Researcher: The target is a NUDIX domain-containing protein from the Pseudomonas putida group.

Target sequence: MKQRATVICRRGRQLLFVRRGKSRWNLPGGRPMRSESLMQAAFRELEEETGMKPAEMLLIARFETLSVEHFVSVADFDKDYFAPMPLSEITACKWFSDDAKGLRLTTDSELILRTFRKDIRTI

Starting binder: MASDDTKLLMPFSADGELYVLDDSDPDKINIYKVEEASPATQRLIRRLLSGPFKFVSQDDYFAARLRR

In silico complex, binder last:
């Protein structure tokens, strides 16, 4: 089973999503390299995909789907932090309401949000 | 020095106490009590604990590096 460092970026009641081409929207993240921890991968992937560098990332869960073992971290941003830049293979980045209404998400992102939405709002 | 200010934090519990593992340094794991963390970090961890949330164990976290 593949491992993924998956990041929930918050700005107030908004969450950050990324997209490649016309794909479904996904939470930022990626697979760890052999030389790094899951938390280091979370930070690296977020920066590589969006240019953003949070001051802190906090691991909140291990979440297993049928295909992927997610290590889910949260990172907070102020409203005046600079806008995410779609970098690397990412073609769009966008802040959406944390209920994600009207978004077509990847299956795993949808499952993660459905499971943790209440916790994301309270932490 | 690229991440001196960045903290990559994993909270965990042991023997009835709360700790933070800081995994920012690739060469060293730093562990300290939650009370020794910055006020901002303490607030985040205490908010995490107020919900129905289960911590990731240290064993699960480090075993993840060894999986194929």
């Amino acid at each position: 089973m593949k491992q993924r460092a998956t990041v929930i970026c918050r700005r107030g009641r908004q969450l950050l999503f990324v997209r490649r081409g016309k794909s479904r929207w996904n939470l930022p993240g990626g697979r760890p390299m052999r030389s790094e921890s899951l938390m280091q991968a979370a930070f690296r992937e977020l920066e590589e995909e969006t240019g953003m560098k949070p001051a802190e990332m906090l691991l909140i869960a291990r979440f297993e789907t049928l295909s992927v073992e997610h290590f889910v971290s949260v990172a907070d941003f102020d409203k005046d932090y600079f806008a995410p830049m779609p970098l690397s293979e990412i073609t769009a980045c966008k802040w959406f309401s944390d209920d994600a209404k009207g978004l077509r998400l990847t299956t795993d992102s949808e499952l993660i949000l459905r499971t943790f939405r209440k916790d994301i709002r309270t932490i | 020095m690229a991440s001196d200010d960045t903290k990559l934090l994993m909270p965990f519990s042991a023997d009835g106490e709360l700790y933070v593992l800081d995994d920012s340094d690739p060469d060293k794991i730093n562990i300290y009590k939650v009370e020794e963390a910055s006020p901002a970090t303490q607030r985040l961890i205490r908010r995490l604990l107020s919900g129905p949330f289960k911590f990731v164990s240290q064993d699960d976290y480090f075993a993840a590096r060894l999986r194929r």

Modeller: Every structure and effect on binding here is a model's prediction, untested by any assay.

Researcher: The first binder mutant has L to I at position 8 and R to Q at position 47. L8 sits against the target's M39, Q40, F43 and M57, and R47 against its I123. What happens?

Modeller: Predicted binding is much weaker, with no reliable pose. Isoleucine branches close to the backbone and may fit that largely hydrophobic patch poorly.

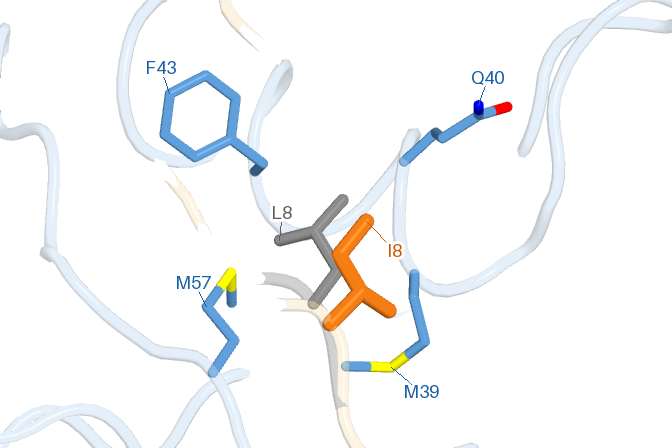
L to I at position 8 near target M39, Q40, F43 and M57, with the old side chain gray, the new orange and target residues blue. Throughout, dashed lines are the polar contacts of just the one model drawn; the discussion ignores those that don't recur across predictions.

Researcher: What about D to F at position 5, L to V at 9 and S to N at 24? D5 and S24 only graze the target, while L9 touches its E56 and pairs backbones with its M57 and L59.

Modeller: The set is predicted to be severely damaging, and docking becomes uncertain. Valine suits strands, but may be too short here.

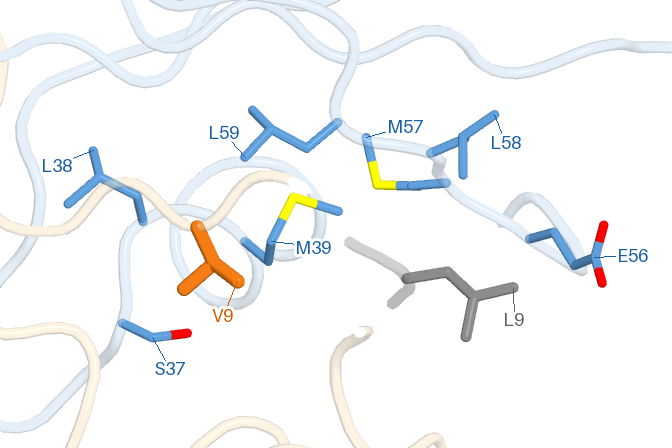
L to V at position 9, overlaid on the earlier pose beside target E56 through L59.

Researcher: And L to M at position 8, R to H at 47 and K to I at 54, where the lysine brushes target I60?

Modeller: Predicted affinity falls, and the placement is unreliable. Flexible methionine may not reproduce leucine's fit, though the other substitutions could be responsible.

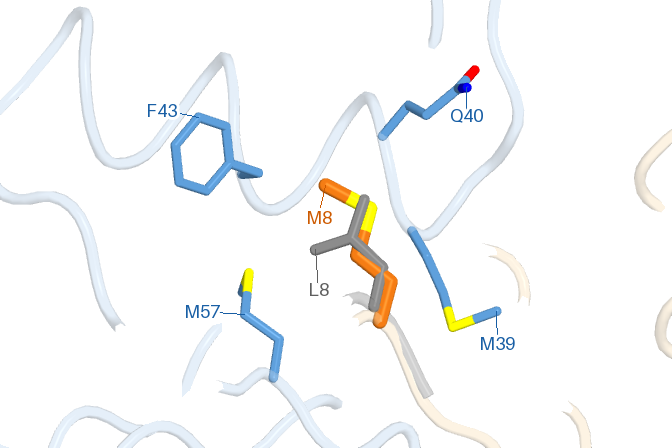
L to M at position 8, with target M39, Q40, F43 and M57.

Researcher: Take L to A at position 48 and R to A at 65. These helical residues contact target I60 and I123, and target S37, respectively.

Modeller: The pair is predicted to be neutral, so the starting design remains the current lead. A48 still reaches target I123, while A65 has no steady partner. Binder L44 now meets target L58, perhaps compensating.

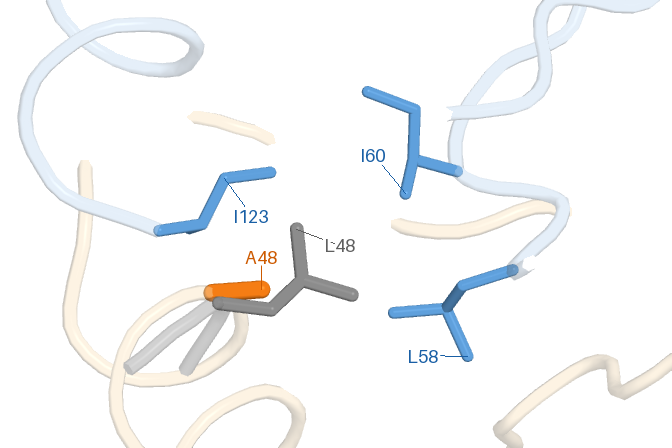
L to A at position 48, with target L58, I60 and I123.

Researcher: How about L to R at position 9, in the paired strand, and D to N at 60, whose aspartate forms a salt bridge with target R62?

Modeller: This underperforms badly in silico, without a dependable pose. A long, charged side chain may disturb packing along the strand.

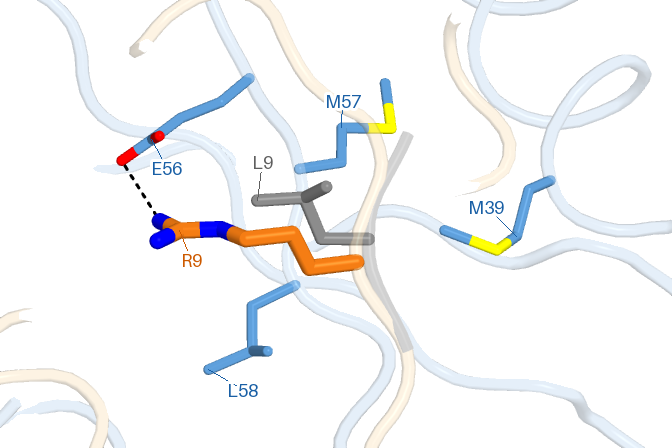
L to R at position 9, with target M39, E56, M57 and L58.

Researcher: Suppose we make L to W at position 8 and R to Y at 67, where the arginine pairs with target E69?

Modeller: Predicted affinity falls sharply, leaving no trustworthy complex. Tryptophan may crowd leucine's site, and tyrosine cannot form that salt bridge.

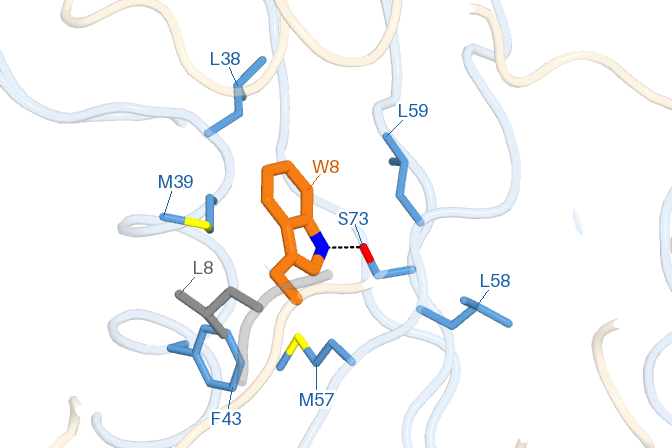
L to W at position 8, with target residues including M39, F43 and M57.

Researcher: What of L to H at position 8 with F to Y at 53? F53 lies in a loop against target I60, A61 and F116.

Modeller: Together they are predicted to be highly deleterious, and the pose is uncertain. Both bring polar atoms to hydrophobic surfaces, a plausible cost.

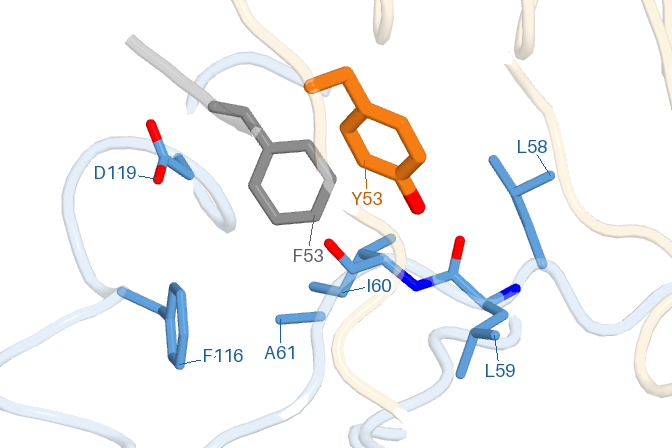
F to Y at position 53, overlaid on the earlier pose near target I60, A61 and F116.

Researcher: And L to H at position 8 with K to P at 7? K7 makes backbone hydrogen bonds to target A55 and M57.

Modeller: Predicted binding is far weaker, with no convincing placement. Proline lacks the amide hydrogen used in strand pairing, though histidine is also suspect.

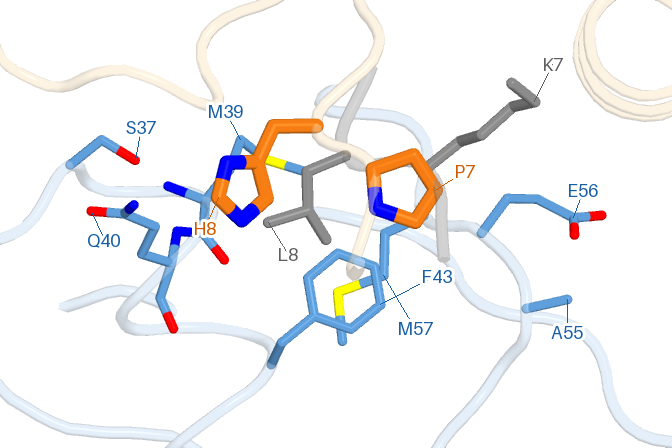
K to P at position 7 and L to H at 8, with target residues including F43, A55 and M57.

Researcher: Consider L to I at position 48 and Y to F at 61. Y61 rests on target M39 and L59, hydrogen bonding to its S37 and M39 backbone.

Modeller: The mutant underperforms in silico and docks unreliably. Since position 48 accepts alanine, the missing tyrosine hydroxyl is a likely cause, though isoleucine's shape could matter.

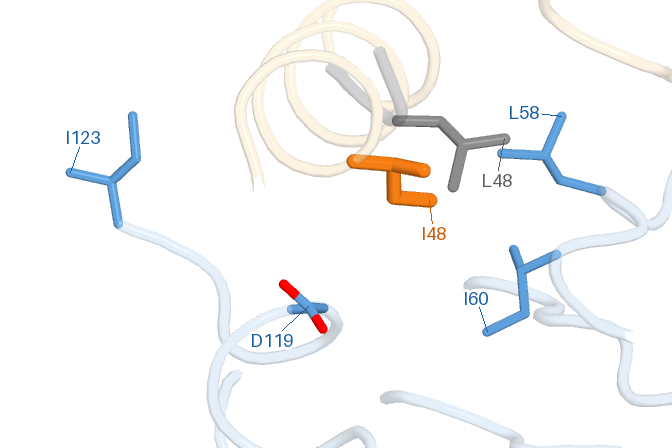
L to I at position 48, with target L58, I60, D119 and I123.

Researcher: Next is D to S at position 4 and T to A at 41. D4 has no steady contact, and T41 hydrogen bonds to target E56.

Modeller: Predicted affinity rises substantially, making this the current lead. S4 grazes target F43, and A41 its E56 and L58. Binder S38 now hydrogen bonds to that glutamate, and binder L9 gains target L58. The smaller alanine may let the surfaces settle together, but serine could contribute too.

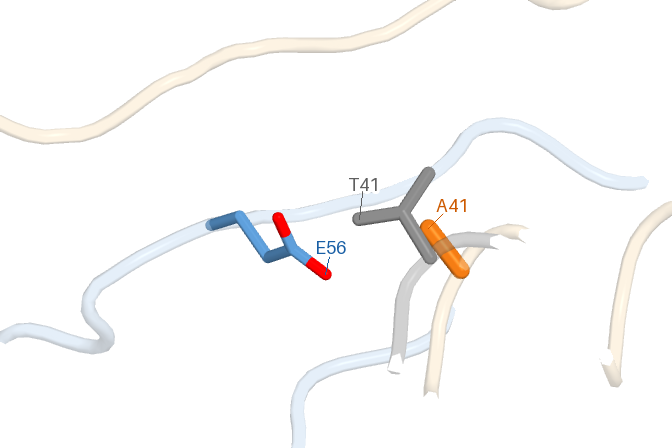
T to A at position 41 beside target E56, with the old binder overlaid on the new pose.

Researcher: On that lead, what about K to D at position 7 and L to H at 48? K7 now also leans on target E56, and L48 on its I60 and D119.

Modeller: They are predicted to be very damaging, and no clear pose emerges. Aspartate may repel the glutamate, and histidine may suit I60 poorly.

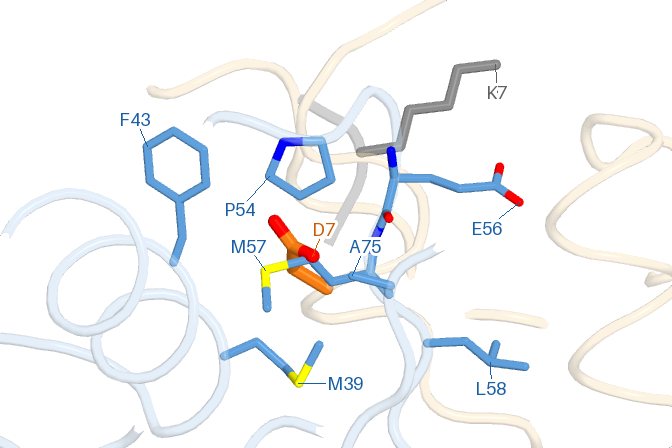
K to D at position 7, overlaid on the earlier pose near target P54, E56 and M57.

Researcher: And R to K at position 47 with R to E at 65? R47 hydrogen bonds to the target backbone at D119 and R121, and R65 at R34 and E36.

Modeller: Predicted binding is weaker. K47 touches target I123, and E65 shifts to its S37 and L38. Losing the arginines' hydrogen bonds may hurt, although alanine at 65 is tolerated in the starting design.

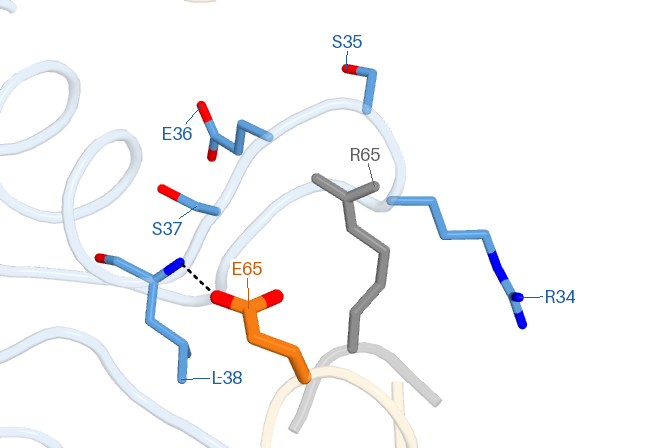
R to E at position 65, with target R34 through L38.

Researcher: What follows from D to P at position 23 and R to M at 67? D23 hydrogen bonds to target S37, and R67 pairs with its E69, close to its R62.

Modeller: Predicted affinity drops steeply, and the pose is doubtful. Neither new side chain can keep those polar interactions, which may explain it.

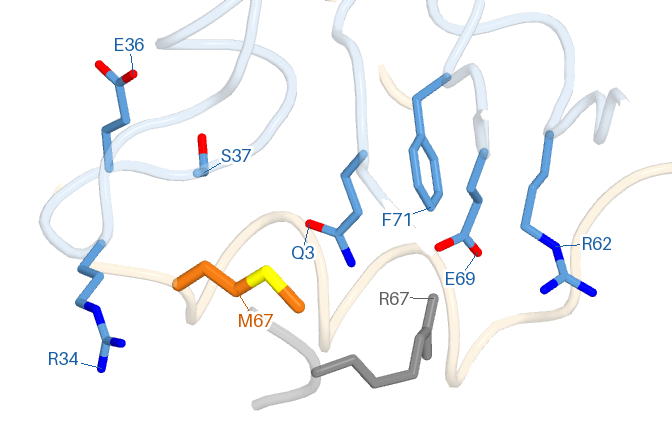
R to M at position 67, overlaid on the earlier pose near target R62, E69 and F71.

Researcher: Take A to T at position 2, D to E at 23 and D to A at 60. A2 has no steady partner, D23 bonds to target S37, and D60 now only skims its R62.

Modeller: This outperforms the current lead in silico and replaces it. E23 keeps the hydrogen bond and adds packing on target M39, so its extra length may help. T2 brushes target F43, and A60 makes no lasting contact.

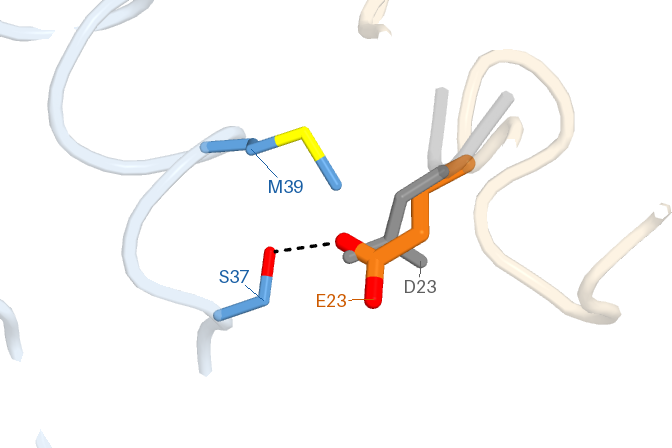
D to E at position 23, with target S37 and M39.

Researcher: How about K to N at position 7, F to E at 53 and R to N at 67? K7 contacts target A55 through M57, F53 its I60, A61, F116 and D119, and R67 its E69.

Modeller: The combination is predicted to be strongly deleterious. N7 keeps the backbone pairing but loses target E56, while E53 and N67 disengage. Glutamate probably suits a hydrophobic patch beside an aspartate badly.

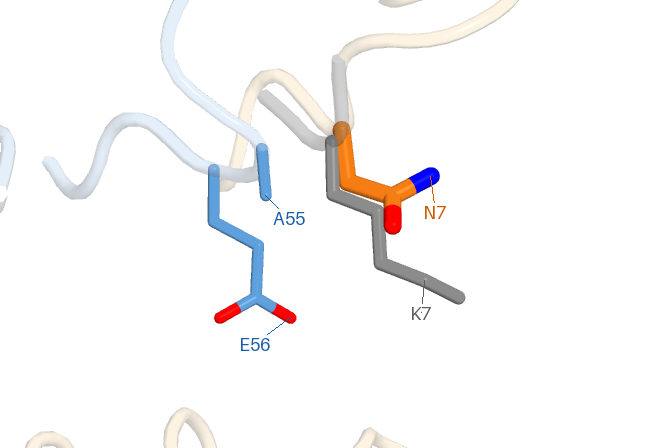
K to N at position 7, with target A55 and E56.

Researcher: And K to L at position 7 with S to A at 38? Both original residues contact target E56.

Modeller: Predicted binding is much weaker. L7 retains the pairing and packing, but A38 loses its hydrogen bond. The glutamate may need the serine hydroxyl, the nearby positive charge, or both.

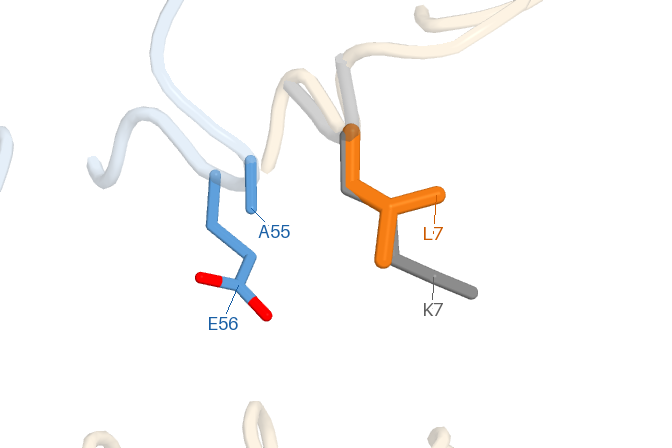
K to L at position 7, with target A55 and E56.

Researcher: What about I to L at position 29, which has no steady contact, and F to L at 53, on the patch around target F116?

Modeller: The pair is predicted to be beneficial and becomes the current lead. L53 keeps target F116 and D119 but loses its I60 and A61, while L29 stays unengaged. Binder L9 and A41 gain packing on target E56. These contacts do not clearly explain the improvement.

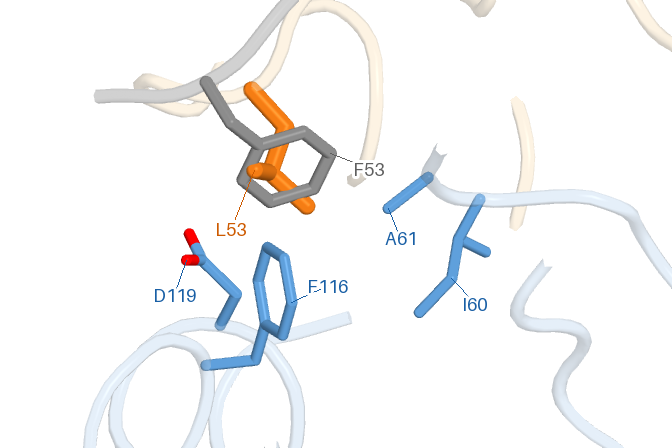
F to L at position 53, with target I60, A61, F116 and D119.

Researcher: Consider M to N at position 1 and K to V at 7. M1 rests on target F43, and K7 on its E56.

Modeller: This underperforms by a wide margin in silico. N1 disengages, V7 keeps only the backbone pairing, and binder L9 and A41 also lose target E56. The missing positive charge may again matter.

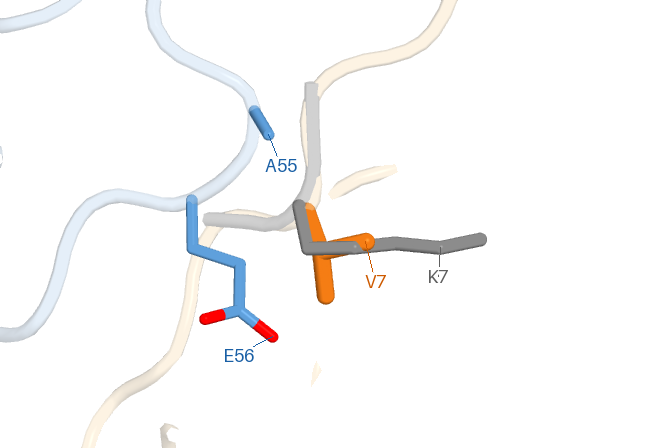
K to V at position 7, with target A55 and E56.

Researcher: Which design is best overall?

Modeller: The current lead, with a confidently modelled interface and far stronger predicted binding than the start. It carries T2, S4, E23, L29, A41, L53 and A60.

Final binder: MTSSDTKLLMPFSADGELYVLDESDPDKLNIYKVEEASPAAQRLIRRLLSGPLKFVSQDAYFAARLRR

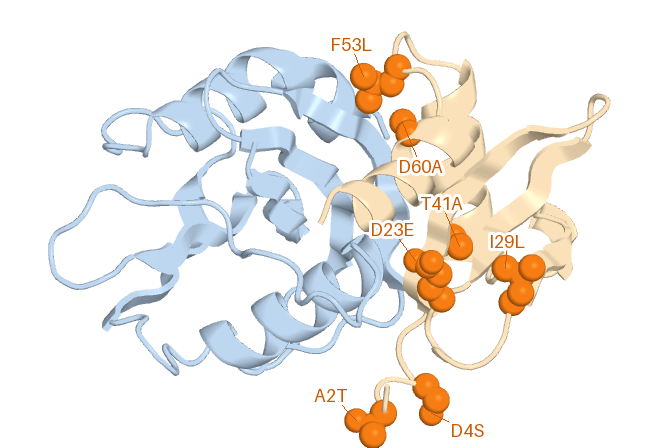
The final complex, with the target pale blue, the binder pale orange and substituted side chains as orange spheres.

Researcher: What does this target want?

Modeller: The predictions favor a binder strand at positions 7 to 9 paired with target A55, M57 and L59. They favor lysine at 7 near target E56, leucine at 8 against its M39 and F43, and leucine at 9 against its L58. Every mutant altering those positions fares worse, though no substitution is isolated.

Around the strand, they favor a serine at 38 and a small residue at 41 for target E56, glutamate at 23 for its S37, and a nonpolar residue at 53 for its F116. Binder Y61 and R67 appear worth keeping for target M39 and E69, while position 60 needs no charge. They argue against proline in the strand, acid at 7 or 53, and bulky or polar replacements at 8 and 9.